Researcher: The target is a DnaJ-like protein from Pseudomonadota: MERMHTHYDNLKVARDAPPEVIRAAYKSLAHKYHPDRNQSNPDAARIMSLINIAYEELSDPVKRKLHDEWIRGQEKLQHMHPPEDVTSRIIPTVSQRM

The starting nanobody is: QVQLAETGGGLVQPGGARTLSCAASESIFGLLSMGWYRQAPGKPRELVAEIFSFGFTNYGDSLKGRFTISRDNAANTVNLQMNNLAPEDTALYYCNAERIEDDRILHYWGQGTQVTVSS

In silico complex, binder last:
């Protein structure tokens, strides 16, 4: 079954992570992707931005609940289609022109 | 190895509307984002719109609310509704997808579809 890419993935924590784990992950990743340490990585600034957004959403209990409900709804729709059919049979209508 | 294919380009009159669609060869469910960029002659490529897997959207500064991005996970497509088109919107429009891996963001690009707004 394909899993949705979520704020939890951006913080590299489990979806059931307790708030203290979320905070510790954020601090560790913010240090890792600090601009002073990443002058040679052109993606670091965007990754840091994603980490900040993920923490903002997951550190607030109301926002976290809404995110969890969003994930549940999106993945429920995926379960209504056979995972193998959706994943293995995606046929781009235009890419074959190449 | 995500392949992206744009459709919906063409010639349109000023004030008109057009919908661009981008189909992906793999499930878009696990991607960080999908979106649209454009490049007019003599200008750098610029963000038009992007939508993240978690539902957030981001739009280029110059669009003034005329464009709307949407994502159809069941159809495995991303769509850009463009309204009130003007000659300055003439550009090659590229579909983009991003996947985050370790310390890198992998970018996938379509070949582009031309939108030409005739004066």
């Amino acid at each position: 079954m394909e899993r949705m890419h979520t704020h939890y993935d951006n913080l590299k924590v489990a979806r059931d992570a307790p708030p203290e784990v979320i905070r510790a992950a954020y601090k560790s990743l913010a240090h890792k992707y600090h601009p002073d340490r990443n002058q040679s990585n052109p993606d670091a600034a965007r990754i840091m931005s994603l980490i900040n957004i993920a923490y903002e959403e997951l550190s607030d209990p109301v926002k976290r609940k809404l995110h969890d409900e969003w994930i549940r709804g999106q993945e429920k729709l995926q379960h209504m289609h056979p995972p193998e059919d959706v994943t293995s049979r995606i046929i781009p209508t235009v890419s074959q022109r190449m | 190895q995500v392949q992206l294919a744009e459709t919906g380009g063409g010639l349109v009159q000023p004030g008109g509307a057009r919908t661009l669609s981008c189909a992906a060869s793999e499930s878009i469910f696990g991607l960080l984002s999908m979106g649209w960029y454009r490049q007019a002659p003599g200008k750098p490529r610029e963000l038009v719109a992007e939508i993240f897997s978690f539902g957030f959207t981001n739009y280029g500064d110059s669009l003034k609310g005329r464009f709307t991005i949407s994502r159809d996970n069941a159809a495995n497509t991303v769509n850009l509704q463009m309204n009130n088109l003007a000659p300055e919107d003439t550009a090659l429009y590229y579909c983009n997808a991003e996947r985050i891996e370790d310390d890198r963001i992998l970018h996938y690009w379509g070949q582009g579809t031309q939108v030409t707004v005739s004066s």

Where do they meet?

Modeller: All structures and outcomes here come from structure prediction, with no binding measured. Numbering runs sequentially along each chain. The nanobody's CDR1 lies against the target's N-terminal loop, Gln74 and Gln78. CDR2 reaches target His5, His7 and the helix bearing Arg46, Leu50 and Ile53. CDR3 covers target Lys32, Tyr33 and the stretch from Asn41 to Ile47.

Researcher: All substitutions are in the nanobody. What about valine in place of Ser33, with leucine in place of CDR2's Phe52?

Modeller: That mutant ranks far worse. Phe52 packs against target Arg46 and Leu50, whereas leucine only grazes Leu50. Position 33 hardly touches Arg46 either way. The pose shifts and nanobody Leu32 loses target Leu50, but this pair cannot apportion the blame.

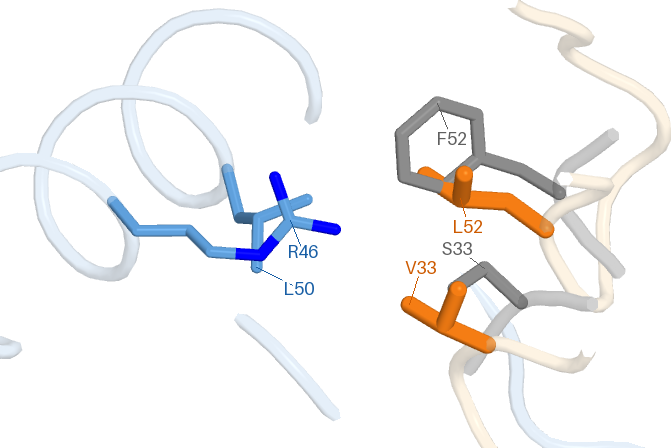
Positions 33 and 52 change to valine and leucine near target Arg46 and Leu50, with old side chains gray, new ones orange and target residues blue. Each close-up shows one of several predicted models, with close polar atoms joined by dashes; only those that persist from model to model count as bonds in the text.

Researcher: And arginine in place of Ser53, with proline in place of CDR3's Glu98?

Modeller: It ranks far worse, with no reliable pose. In the starting design, Ser53 hydrogen-bonds to the backbone of target His5, and Glu98 forms a salt bridge with target Arg46. Arginine may be too bulky and proline cannot pair with a charge, so either could be responsible.

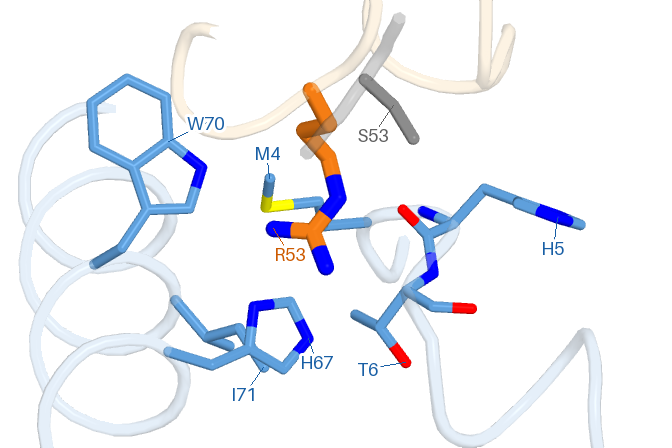
Arginine in place of Ser53, overlaid on the earlier pose near target His5 and Trp70.

Researcher: Asparagine in place of Gly30, in CDR1?

Modeller: This ranks worse. Glycine brushes target Arg3 and His5, and asparagine adds only a faint touch on Glu2 as the pose shifts. The contacts offer no clear explanation.

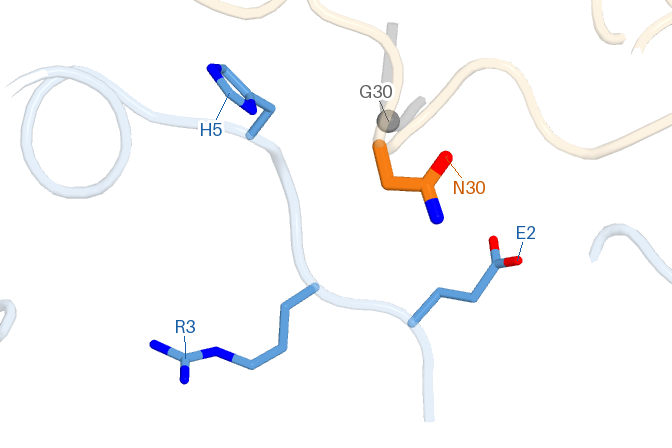
Asparagine in place of Gly30, beside target Glu2, Arg3 and His5.

Researcher: Arginine in place of CDR1's Ser27, plus glutamate in place of CDR3's Ile100?

Modeller: The pair ranks worse. Position 27 trades target Glu2 for Pro83. Ile100 makes only glancing contacts, while glutamate packs against target His5 and forms a salt bridge with Lys12. However, the pose moves and nanobody Phe29 leaves target Gln74 while gaining Glu2.

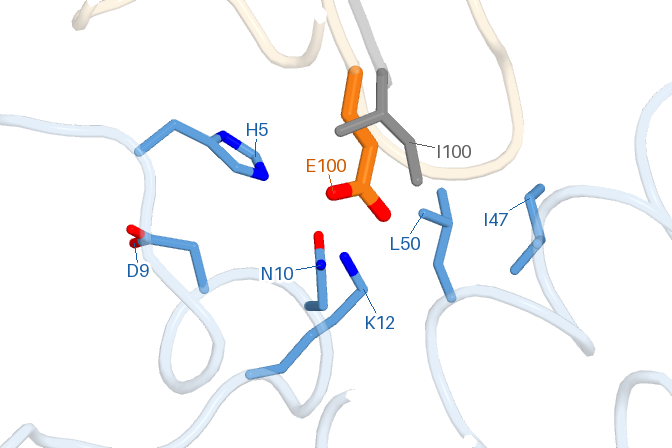
Glutamate in place of Ile100, near target His5, Lys12 and Ile47.

Researcher: Valine in place of Phe29, in CDR1?

Modeller: It ranks about the same, so the start remains the running best. The ring lies against target Met4, Gln74 and Gln78; in a shifted pose, valine meets Glu2 and Gln78. Both keep a backbone hydrogen bond to target His5, which may explain the tolerance.

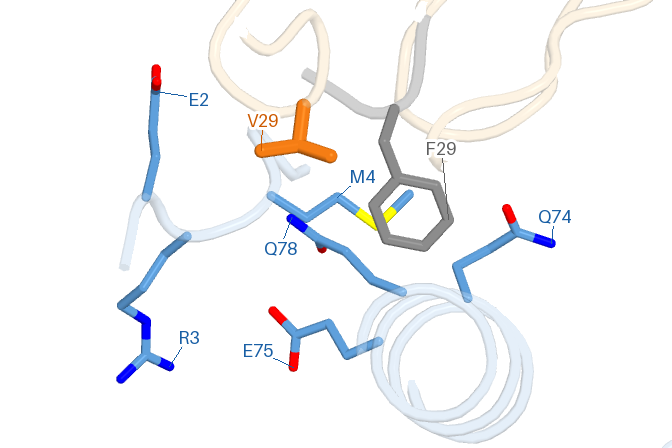
Valine in place of Phe29, among target Glu2, Met4, Gln74 and Gln78.

Researcher: Isoleucine in place of Asp103, in CDR3?

Modeller: The ranking is far worse, and the model cannot place the nanobody with confidence. Aspartate forms a salt bridge with target Lys32, a hydrogen bond with Tyr33 and a backbone hydrogen bond with Asn41. A hydrocarbon side chain probably suits this polar patch poorly.

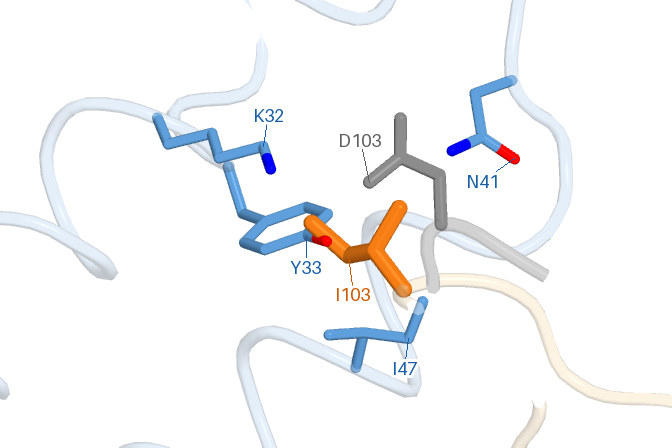
Isoleucine in place of Asp103, overlaid on the earlier pose by target Lys32, Tyr33 and Asn41.

Researcher: Leucine in place of Phe54, in CDR2?

Modeller: That ranks far worse. Leucine keeps the contact with target His7 and adds Thr6, but the pose shifts and nanobody Phe56 loses target Glu57. A flat ring may fit against the histidine better than a branched chain does.

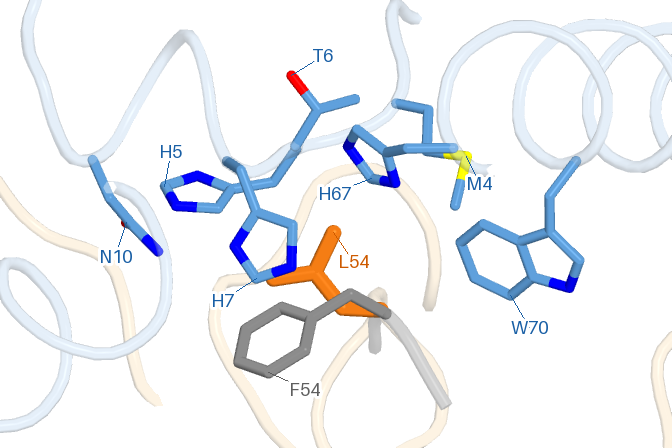
Leucine in place of Phe54, beside target Thr6 and His7.

Researcher: What about leucine in place of Phe52 alone?

Modeller: On its own it ranks worse. Packing against target Arg46 and Leu50 again dwindles to a graze of Leu50, suggesting that the ring is needed to span both. The earlier pair fell further, so valine at 33 probably added a cost there.

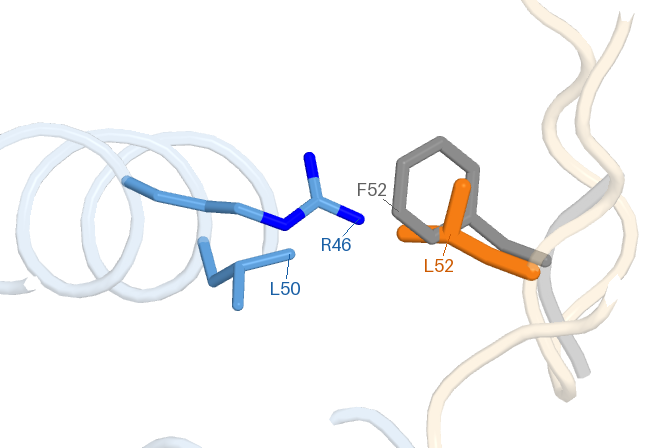
Leucine in place of Phe52, facing target Arg46 and Leu50.

Researcher: Threonine in place of Ile100?

Modeller: This mutant ranks worse. Isoleucine lightly touches target His5, Asn10, Ile47 and Leu50, while threonine settles against His5 in a shifted pose. Even loose hydrophobic cover near Ile47 and Leu50 may be useful.

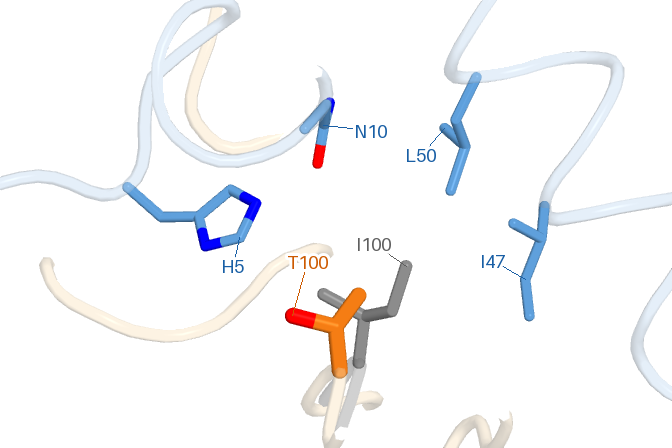
Threonine in place of Ile100, near target His5, Ile47 and Leu50.

Researcher: Arginine in place of Phe56, in CDR2?

Modeller: It ranks better and becomes the running best. Phenylalanine packs against target Ile53 and Glu57. Arginine keeps the Ile53 contact, and its positive charge plausibly suits nearby target Glu56 and Glu57. Nanobody Phe29 also gains target Glu2.

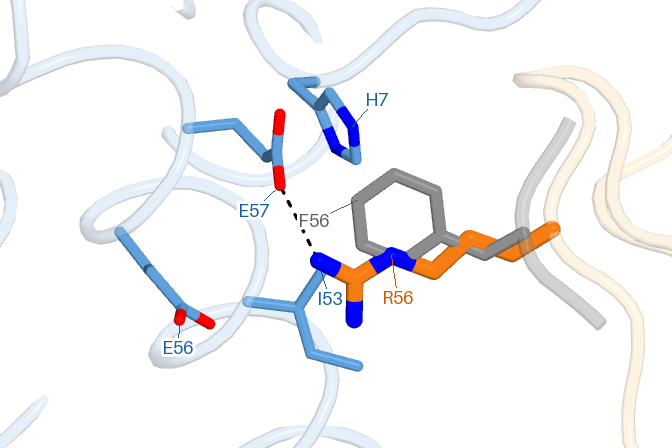
Arginine in place of Phe56, near target Ile53, Glu56 and Glu57.

Researcher: With Arg56 kept, glutamine in place of Glu98?

Modeller: The mutant ranks better and takes over as the running best. The salt bridge to target Arg46 becomes a hydrogen bond, and nanobody Ser53 gains a backbone hydrogen bond to target Trp70. Nanobody Glu50 already pairs with Arg46, so a second negative charge may be unnecessary.

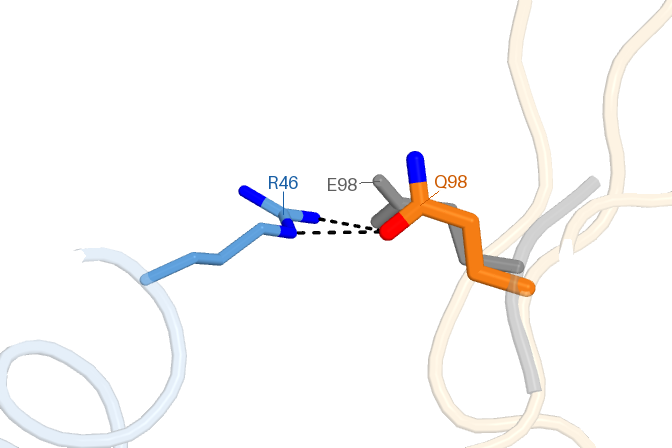
Glutamine in place of Glu98, beside target Arg46.

Researcher: Tyrosine in place of Phe54?

Modeller: The ranking is essentially unchanged, so Phe54 stays. Besides target His7, tyrosine contacts His5, Thr6 and His67 and hydrogen-bonds to Asn10, but nanobody Ser53 loses its bond to Trp70. Tolerance of tyrosine fits a preference for a ring here.

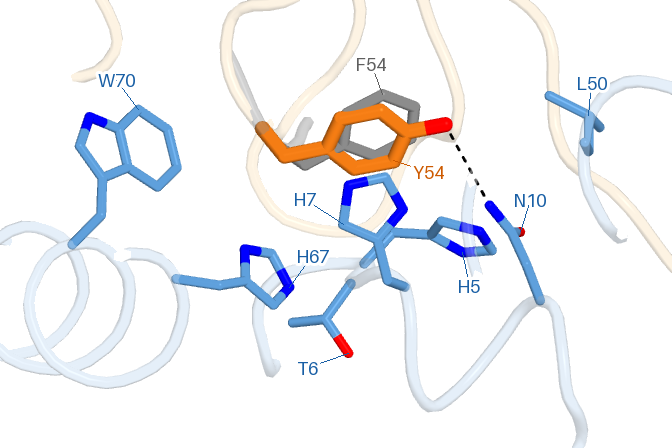
Tyrosine in place of Phe54, among target His7, Asn10 and His67.

Researcher: Tyrosine in place of Phe29, together with asparagine in place of Gly30?

Modeller: Together they rank better, and both enter the running best. Tyrosine retains most of the ring's packing, swaps target Glu75 for Glu2, and adds hydrogen bonds to the backbone of Gln74 and Gln78. Asparagine hydrogen-bonds to target Glu2, which glycine only brushes. A salt bridge that nanobody Arg56 has in the preceding design, with target Glu57, is lost. This mutant alone cannot divide the credit.

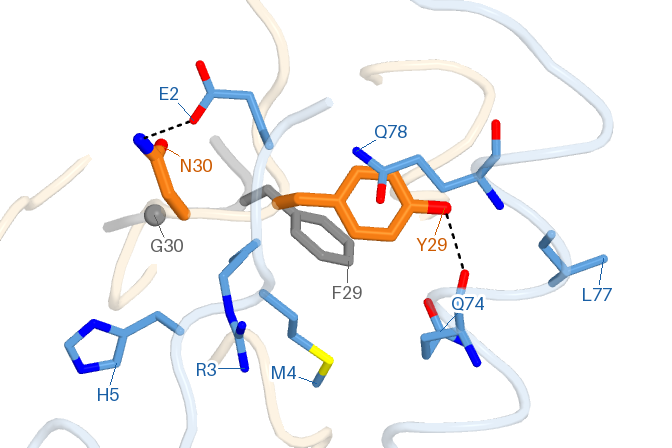
Tyrosine and asparagine in place of Phe29 and Gly30, near target Glu2, Gln74 and Gln78.

Researcher: And phenylalanine in place of Tyr29, keeping Asn30?

Modeller: That ranks worse, so tyrosine stays. The hydrogen bonds to target Gln74 and Gln78 disappear, as does packing against Glu2 and Gln78. A new contact with target Trp70 and the return of nanobody Arg56's salt bridge do not compensate. Only the hydroxyl differs, so it appears to matter.

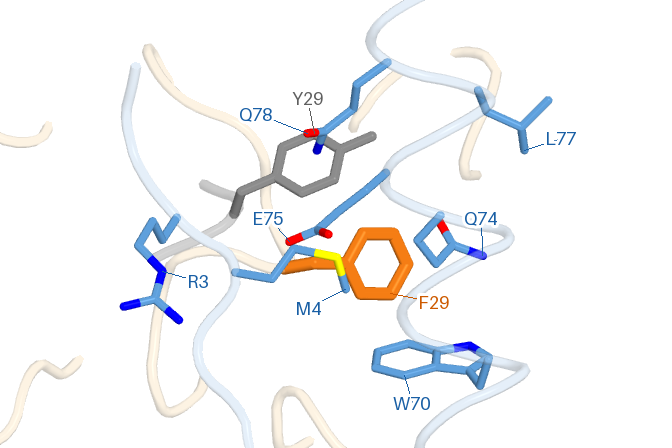
Phenylalanine in place of Tyr29, near target Trp70, Gln74 and Gln78.

Researcher: Phenylalanine in place of Leu31, in CDR1?

Modeller: It ranks about level, and Leu31 is retained. Either residue only skims target His5. As the pose shifts, nanobody Ser27 and Tyr29 lose target Glu2 and Tyr29's bond to Gln74 breaks, but they gain contacts with Gln78 and Trp70, respectively, perhaps an even trade.

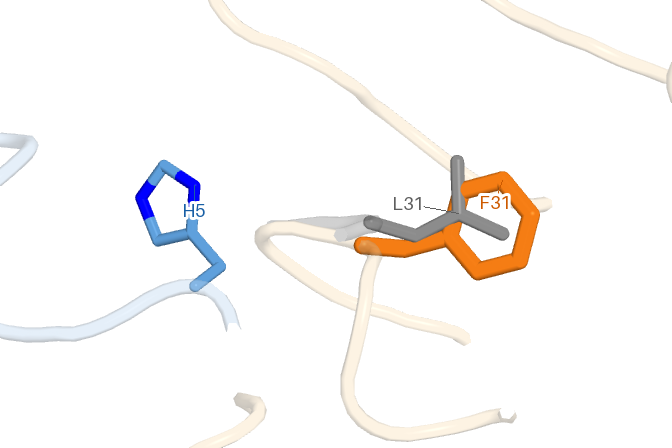
Phenylalanine in place of Leu31, beside target His5.

Researcher: Glutamate in place of Ile100, by itself?

Modeller: It ranks worse than the running best. Isoleucine now packs against target Ile47, whereas glutamate merely brushes Ile47, His5, Asn10 and Lys12. As with threonine, the likely cost is lost hydrophobic contact.

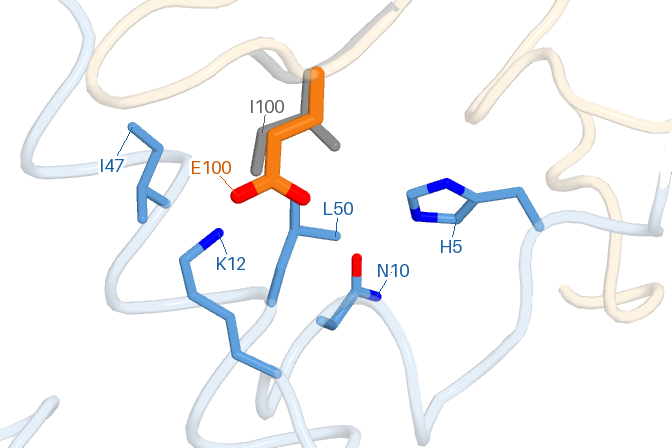
Glutamate in place of Ile100, near target Lys12 and Ile47.

Researcher: Glutamate in place of Asp103?

Modeller: The two rank about equally, so aspartate stays. Both pack against target Tyr33 and keep the backbone bond to Asn41. Glutamate also forms a salt bridge with target Lys32, which aspartate lacks in this design, with no evident benefit.

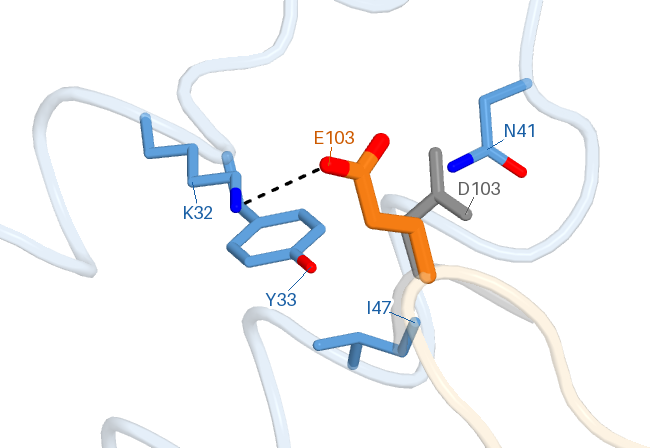
Glutamate in place of Asp103, by target Lys32, Tyr33 and Asn41.

Researcher: Which design is best overall?

Modeller: The one carrying Tyr29, Asn30, Arg56 and Gln98, which ranks far better than the start and has a confidently predicted interface: QVQLAETGGGLVQPGGARTLSCAASESIYNLLSMGWYRQAPGKPRELVAEIFSFGRTNYGDSLKGRFTISRDNAANTVNLQMNNLAPEDTALYYCNAQRIEDDRILHYWGQGTQVTVSS

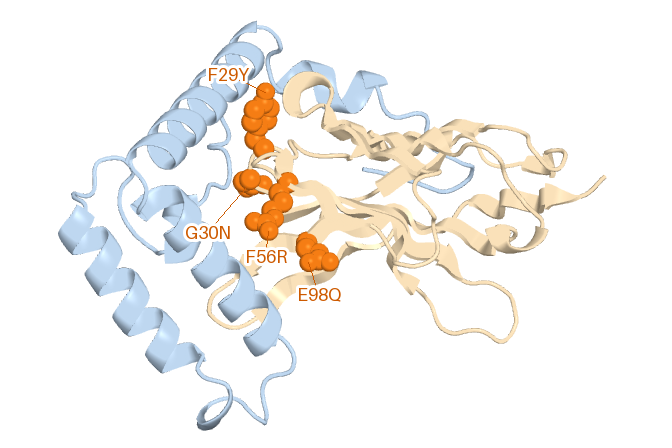
The final complex, with the target pale blue, the nanobody pale orange and the changed side chains as orange spheres.

Researcher: What does this target want from a binder?

Modeller: The predictions favor aromatic rings at nanobody position 52, across target Arg46 and Leu50, and at 54, against target His7. They favor tyrosine at 29, reaching the backbone of target Gln74 and Gln78; Asn30 accompanies it but has shown no benefit alone. Arginine suits 56, near the target's glutamates, and neutral glutamine suits 98, beside Arg46. Position 100 prefers a hydrophobic side chain by target Ile47, and 103 accepts either acid by Lys32 and Tyr33. Nanobody Glu50 and Ile105 also hold target Arg46, though neither is varied.

The predictions argue against leucine at 52 or 54, threonine or glutamate at 100, isoleucine at 103, and arginine at 53 combined with proline at 98. Extra contacts or salt bridges do not by themselves make a design rank better.